Biochemist: How does a small protein grip a surface made of exposed strands and loops? It must cover greasy side chains without stranding the backbone's polar groups. The target is an Ignavibacteria secretion system C-terminal sorting domain-containing protein: MTFPEDPLVDVKDDISSEYDYFLFQNYPNPFNPITTIKYSIKHSGFVSLKVFDILGREIASLVSDVQPEGNHSYIFDGQNLTSGVYFISLTVEGIVISSKMIVAK

The starting minibinder has 92 residues: EEEEEEEEKEELKELLEILLKQFDDLEEKYKKDGKKVGYPSSEFLKTMYSLLKQLFYGPEGGDDPVLVEFDGSDKEIIALIKKLLKELLKKL

Structure prediction before any mutation:
């Protein structure tokens, strides 16, 4: 009697598809005050690209709409940010991909 | 020698220690007061969990990221975040 051992840990086929979605390390990093955030998506779909501070406050919502498949680039202006660590969050098709960036004034 | 790699590792260690302290404090506040305005959103908690999972698996782990839609309480995901932070600090 082979029953769901629940080893269908949410990692099977979904993991393989994640290579189609990528968040690149922002460049320059550290930066002052301008950096470029690049990402790629395999299929056209709704994209949310956000920046959080270390306390979890949403600093900016950079992209929040449907984007075509392919490579994307966003020029982020951190002029009004204090020096420190911030987090980039890319959400696409329910998948969250994150990166760390550093403002250095 | 690659002193730059050691400096980056030490900087990451410092960040993880700061985050662990912050999530320790958050967990304590949550136990006392419950969730309040100004506490991290569930979206940020998922963002942090995603980042820490990527770091935990290392360079090889970048090929095997774990993406979890966490449906439980913020208290539960905070506990997972703290566990990953502690494990990462041991790894460094």
């Amino acid at each position: 009697m082979t029953f769901p051992e629940d080893p269908l840990v949410d990692v099977k086929d979904d993991i393989s598809s994640e290579y189609d979605y990528f968040l690149f390390q922002n460049y320059p990093n550290p930066f002052n005050p301008i950096t470029t955030i690049k990402y790629s998506i395999k299929h056209s779909g709704f994209v949310s690209l956000k920046v959080f501070d270390i306390l979890g406050r949403e600093i900016a919502s950079l992209v929040s709409d449907v984007q075509p498949e392919g490579n994307h680039s966003y020029i982020f202006d951190g002029q009004n940010l204090t020096s420190g660590v911030y987090f980039i969050s890319l959400t696409v098709e329910g998948i969250v991909i994150s990166s760390k960036m550093i403002v250095a004034k | 020698e690659e002193e730059e790699e050691e400096e980056e590792k030490e900087e990451l260690k410092e960040l993880l220690e700061i985050l662990l302290k912050q999530f320790d404090d958050l967990e304590e506040k949550y136990k006392k007061d419950g969730k309040k305005v100004g506490y991290p959103s569930s979206e940020f908690l998922k963002t942090m969990y995603s980042l820490l999972k990527q770091l935990f698996y290392g360079p090889e782990g970048g090929d095997d990221p774990v993406l979890v839609e966490f449906d439980g309480s913020d208290k539960e995901i905070i506990a997972l975040i703290k566990k990953l932070l502690k494990e990462l600090l041991k790894k460094l």

Structural biologist: All structures and binding outcomes here are computed, not measured. Substitutions are always in the binder, and the residues they touch are the target's. Each design is built on the incumbent, the best so far, and compared with it.

Biochemist: In helix 1, Q22 hydrogen-bonds to the target's I54 backbone. In helix 2, E43 contacts K50 and F52 near the like-charged E58, and L51 contacts F87 and S99. How do Q to I at position 22, E to D at 43 and L to Y at 51 change affinity?

Structural biologist: They probably raise it, and this design becomes the incumbent. I22 covers I54 and L55, D43 keeps the K50 salt bridge without crowding E58, and Y51 spans F87 and K100, its backbone bonding to S98. Better nonpolar coverage and less repulsion may both contribute.

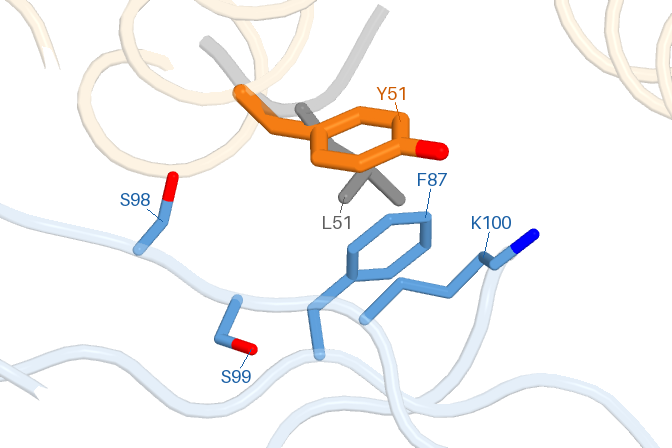
L to Y at position 51 beside F87 and K100, with the old side chain gray, the new orange and the target blue. Dashes in these pictures mark polar contacts in a single prediction; a bond that most other predictions lack is treated as absent in the text.

Biochemist: Loop residue E69 grazes G94, while L80 and L84 in helix 3 have no steady partners. Do E to V at position 69, L to V at 80 and L to Y at 84 weaken the interaction?

Structural biologist: No, it is predicted to be essentially unaffected, so the incumbent stays. They reach the target's V11, D6, L8 and F3, but these contacts near its N-terminus apparently add little.

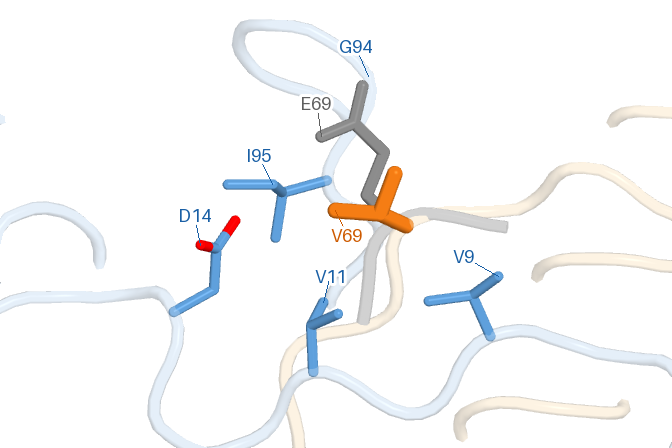
E to V at position 69, with V11 and G94.

Biochemist: I22 covers I54 and L55, F44 in helix 2 lies against F52, L55 and G56, and K53 is free. With I to V at position 22, F to V at 44 and K to R at 53, is binding tighter, looser or the same?

Structural biologist: Much looser, by prediction, with no reliable placement of the binder. Shrinking both hydrophobic side chains plausibly uncovers the target's loop around L55.

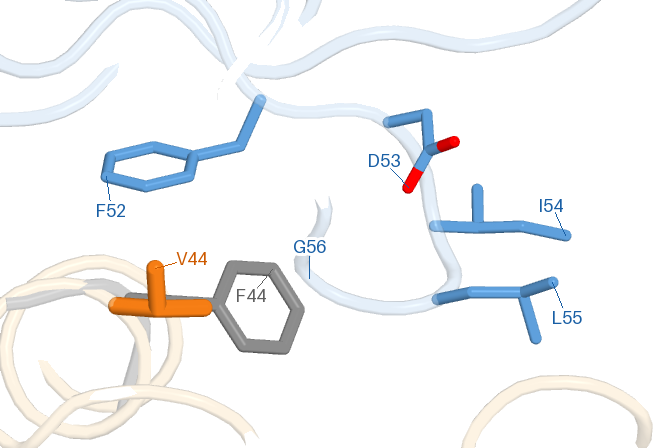
F to V at position 44, overlaid on the earlier pose near F52 and L55.

Biochemist: L19 in helix 1 rests on I54, loop residue S41 brushes F52, and Y51 spans F87 and K100. What affinity change is expected from L to T at position 19, S to A at 41 and Y to F at 51?

Structural biologist: A large predicted decrease. F51 retains the tyrosine's contacts, but T19 scarcely reaches I54 and A41 leaves F52. Thinner packing on I54 is one suspect, though the missing tyrosine hydroxyl could matter too.

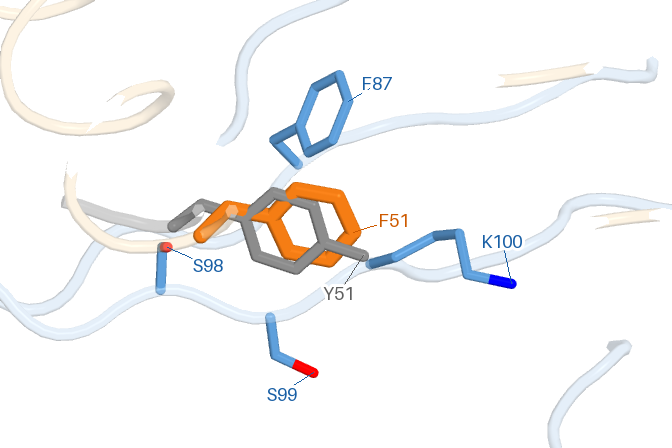
Y to F at position 51, superposed beside F87 and K100.

Biochemist: S50 in helix 2 hydrogen-bonds to V96 and S98, loop residue V68 skims D13 and V96, and the binder's E87 is free. Say we make S to N at position 50, V to Q at 68 and E to D at 87. Gain, loss or no real change?

Structural biologist: No real change is predicted, and nothing is carried forward. N50 still bonds to V96 and S98 and adds I97, while Q68 and D87 have no steady partners. Asparagine seems able to do serine's polar job.

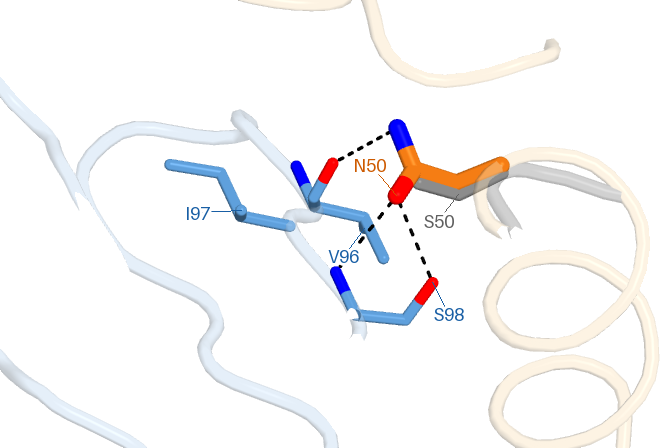
S to N at position 50, with V96, I97 and S98.

Biochemist: F44 covers F52, L55 and G56, whereas loop residue D64 and L80 make no lasting contact. Is a design with F to Y at position 44, D to G at 64 and L to M at 80 worse at binding?

Structural biologist: No, it is predicted to be better, and becomes the incumbent. Y44 keeps the ring's packing and adds a hydrogen bond to the I54 backbone. G64 and M80 stay free, but the binder's loop settles: P65 meets I95, and V66 and V68 pair backbone to backbone with V96 and G94. Glycine's flexibility may permit that, though the credit cannot be divided.

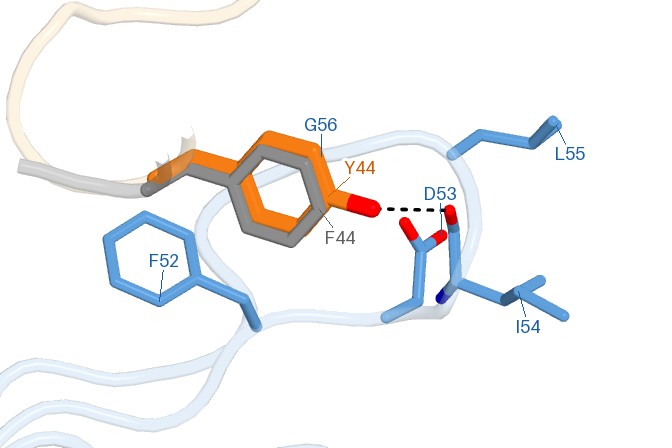
F to Y at position 44, with F52, I54, L55 and G56.

Biochemist: I18 in helix 1 just reaches I54, and K53 and K83 are free. How do I to E at position 18, K to L at 53 and K to D at 83 change affinity?

Structural biologist: They probably lower it. E18 lies against I54 and D83 grazes F3, but the binder's L19 loses I54 and its P65 and V66 contacts go. A carboxylate may be a poor neighbor for that greasy side chain.

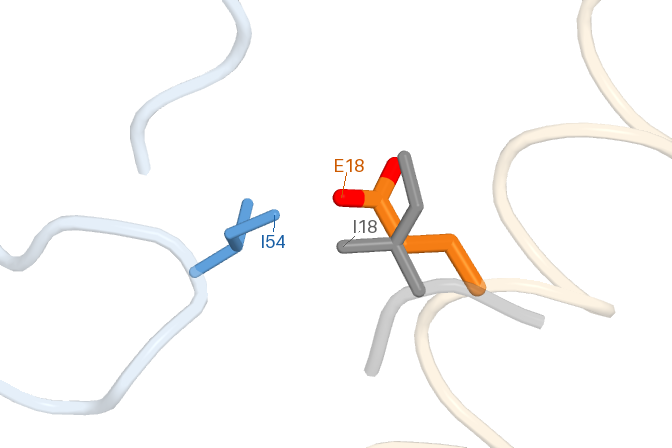
I to E at position 18, beside I54.

Biochemist: L12 is free, P65 sits on I95, and loop residue L67 brushes G94 and I95. Do L to Y at position 12, P to Q at 65 and L to K at 67 weaken the interaction?

Structural biologist: Yes, the prediction is weaker binding. Q65 reaches the target's F22, L23 and I97, and K67 lies on I95 and I97. However, the binder's V68 takes over V96 from V66 and abandons G94. The slipped backbone pairing may outweigh the additions.

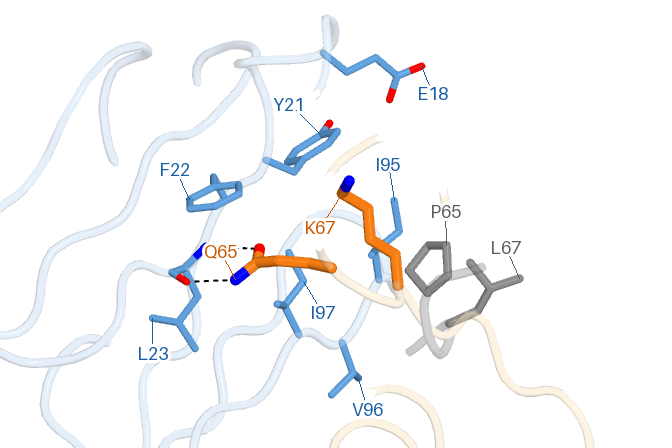
P to Q at position 65 and L to K at 67, superposed near F22, L23, I95 and I97.

Biochemist: S41 skims F52, T47 in helix 2 hydrogen-bonds to S89 and S98, and V68 holds G94 and I95. What is the verdict on S to M at position 41, T to R at 47 and V to T at 68?

Structural biologist: Far looser in the model, which finds no dependable pose. Arginine may simply not fit where threonine nestles against the sheet, although it is not tested alone.

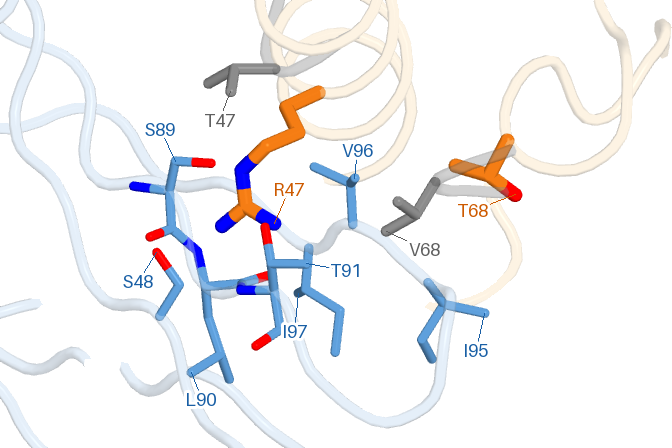
T to R at position 47 and V to T at 68, overlaid on the earlier pose near S89 and I95.

Biochemist: L19 touches I54, Y51 touches F87 and K100, and V68 touches G94 and I95. What is expected from L to Y at position 19, Y to W at 51 and V to A at 68?

Structural biologist: A steep fall in computed affinity. W51 keeps its partners, and Y19 bonds to the I54 backbone and reaches F87. Yet A68 loses I95, and the binder's L15 and I22 come off the target, suggesting that the larger rings prop helix 1 away.

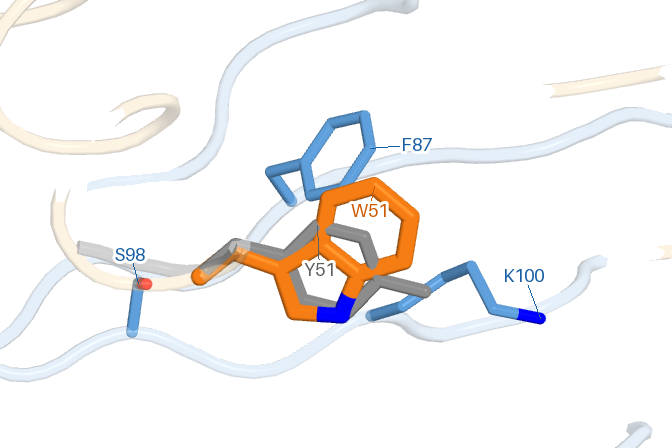
Y to W at position 51, with F87, S98 and K100.

Biochemist: I22 covers I54 and L55, Y51 reaches F87 and K100, and P65 meets I95. Say we make I to F at position 22, Y to L at 51 and P to M at 65. Gain or loss?

Structural biologist: A large predicted loss. F22 in the binder keeps only L55, L51 misses K100, and M65 moves to the target's F22 and I97. The binder's T47 and S50 also lose hydrogen bonds, so the mismatch seems to spread along the interface.

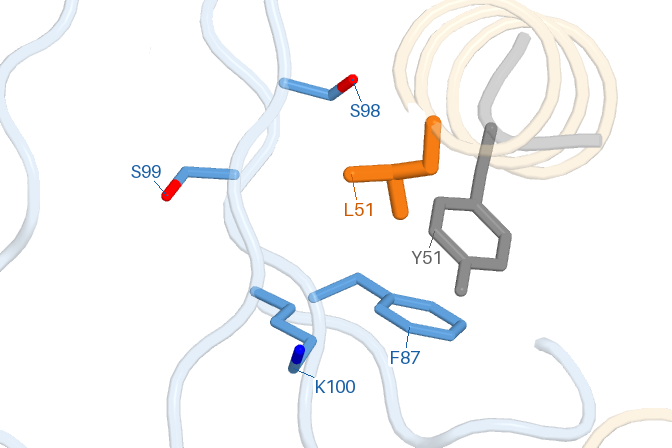
Y to L at position 51, with F87, S99 and K100.

Biochemist: L15 in helix 1 rests on V85, Y44 bonds to the I54 backbone, and E60 is free. Is binding worse with L to F at position 15, Y to F at 44 and E to A at 60?

Structural biologist: Yes, it is predicted to be worse. F15 adds I54, F87 and K100, but F44 cannot make the hydroxyl's bond, and the binder's V68 lets go of G94 and I95. Extra packing apparently fails to compensate.

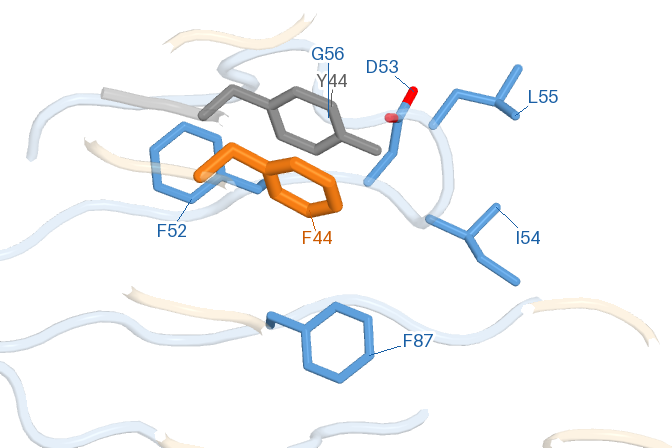
Y to F at position 44, with F52, I54 and L55.

Biochemist: I18 grazes I54, Y44 bonds to its backbone, and S50 bonds to V96 and S98. How do I to L at position 18, Y to F at 44 and S to V at 50 change affinity?

Structural biologist: They probably lower it. L18 meets I54 and V50 lies along V96 to S98, but both hydroxyls are gone, and the binder's V68 again loses G94 pairing. Nonpolar contact seems a poor replacement for those hydrogen bonds.

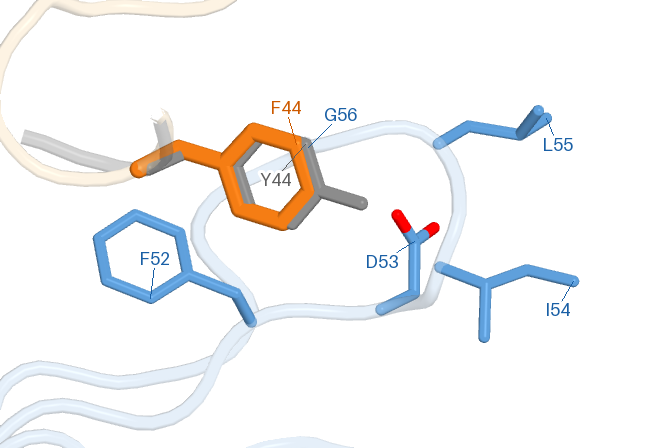
Y to F at position 44, superposed near F52, I54 and G56.

Biochemist: I22 covers I54 and L55, M48 in helix 2 leans on F87, and S50 bonds to V96 and S98. Do I to M at position 22, M to G at 48 and S to A at 50 weaken the interaction?

Structural biologist: Yes, severely, according to the prediction. M22 keeps its partners, but G48 touches nothing and A50 merely rests on V96. Glycine likely leaves a gap and destabilizes the helix, while alanine has no hydroxyl to offer.

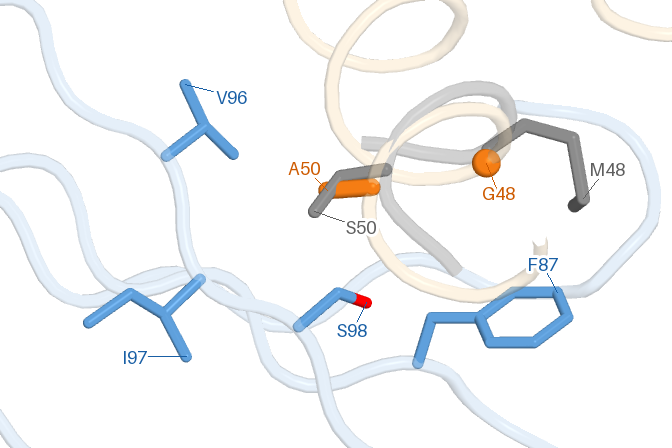
M to G at position 48 and S to A at 50, with F87, V96 and S98.

Biochemist: M48 and Y51 share F87, and Q54 in helix 2 skims S98. With M to A at position 48, Y to Q at 51 and Q to T at 54, is binding tighter, looser or the same?

Structural biologist: Predicted to be much looser, with no convincing complex. Stripping both large side chains from the target's F87 plausibly removes a central hydrophobic contact.

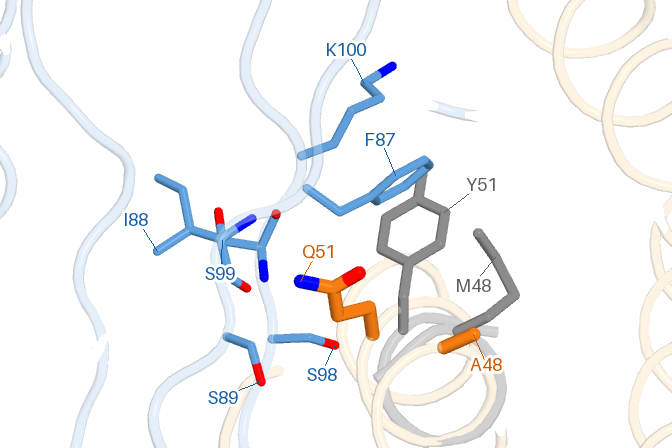
M to A at position 48 and Y to Q at 51, overlaid on the earlier pose near F87 and K100.

Biochemist: L15 touches V85, L19 touches I54, and S41 brushes F52. What change is expected from L to Y at position 15, L to F at 19 and S to D at 41?

Structural biologist: A large decrease in modelled affinity. Y15 keeps V85 and F19 adds F87, but D41 sits near the target's E58, and the binder's V66 pairing disappears. Repulsion and extra bulk are both possible causes.

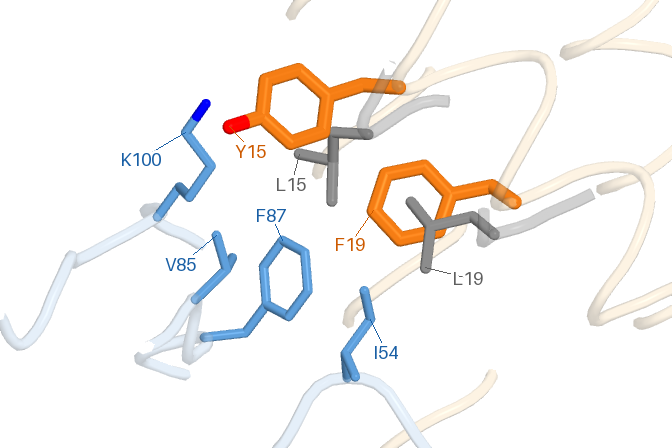
L to Y at position 15 and L to F at 19, with I54, V85 and F87.

Biochemist: L15 rests on V85, K46 in helix 2 grazes V96, and loop residue P59 is free. Say we make L to Q at position 15, K to Y at 46 and P to R at 59. Gain, loss or neither?

Structural biologist: A predicted loss. Q15 bonds to K100, R59 forms a salt bridge with D13, and Y46 still only grazes V96. The binder's V66 and V68 both lose their backbone pairing, perhaps because replacing proline reshapes the loop.

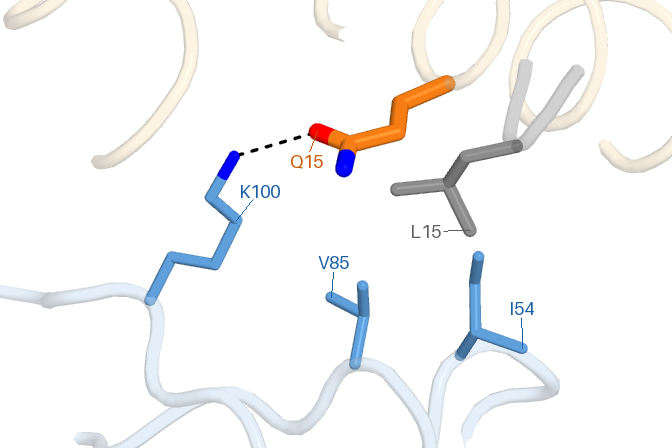
L to Q at position 15, with V85 and K100.

Biochemist: L19 meets I54, S41 skims F52, and Y44 covers F52, L55 and G56. Is binding worse with L to M at position 19, S to Y at 41 and Y to Q at 44?

Structural biologist: Yes, far worse by prediction, and no trustworthy pose emerges. As with valine at 44, losing the aromatic ring is a plausible cause, though neither design isolates it.

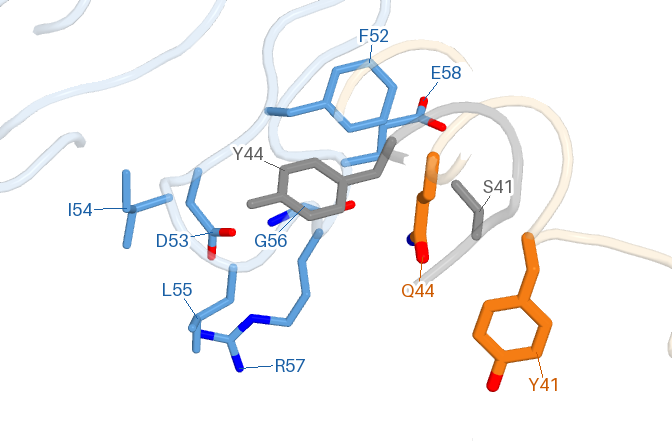
Y to Q at position 44 and S to Y at 41, with F52, L55 and E58.

Biochemist: I18 brushes I54, L19 rests on it, and L67 skims G94 and I95. How do I to L at position 18, L to V at 19 and L to E at 67 change affinity?

Structural biologist: They probably lower it. L18 and V19 both contact I54, and E67 lies on I95. These contacts offer no clear explanation.

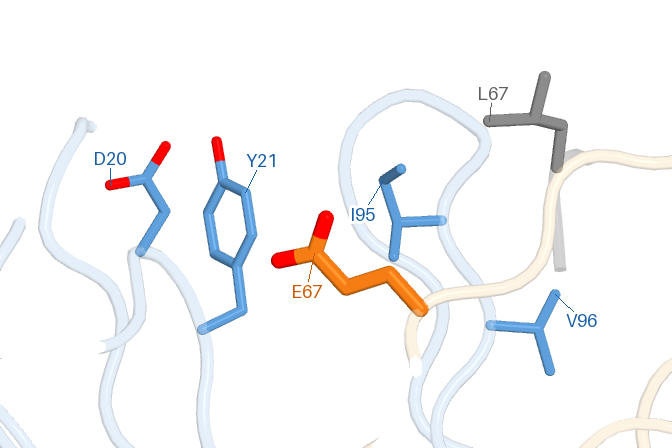
L to E at position 67, superposed near D20 and I95.

Biochemist: Which design comes out best overall?

Structural biologist: The incumbent carrying I22, D43, Y44, Y51, G64 and M80, with a confident modelled interface and far better predicted binding than the start: EEEEEEEEKEELKELLEILLKIFDDLEEKYKKDGKKVGYPSSDYLKTMYSYLKQLFYGPEGGDGPVLVEFDGSDKEIIAMIKKLLKELLKKL

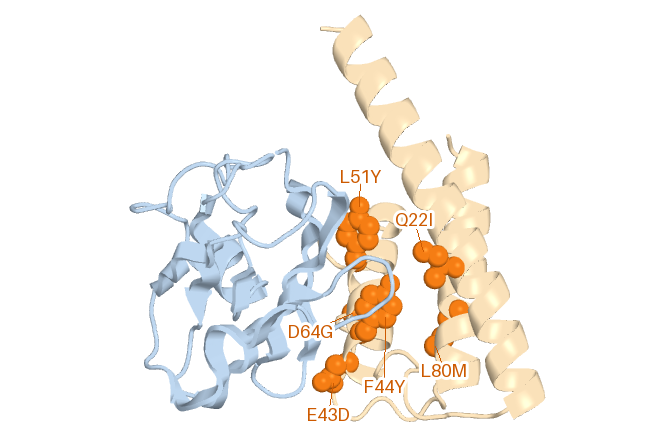
The final complex, with the target pale blue, the binder pale orange and the substituted side chains as orange spheres.

Biochemist: So what does this target want from a binder?

Structural biologist: The predictions favor aliphatic side chains from helix 1, namely L15, L19 and I22, over the target's V85, I54 and L55. From helix 2 they favor a short acid at 43 facing K50, tyrosine at 44 to cover F52 and bond to the I54 backbone, and M48 and Y51 over F87. They favor compact polar residues, T47 and serine or asparagine at 50, against S89, V96 and S98, and a binder loop whose V66 and V68 pair with the V96 and G94 backbone.

They disfavor shrinking 44, 48 or 51, putting rings at 15, 19 or 22, adding bulk at 47, placing acid near the target's E58, and trading the loop's pairing for scattered new contacts. Because substitutions always come in groups, each of these preferences remains an inference.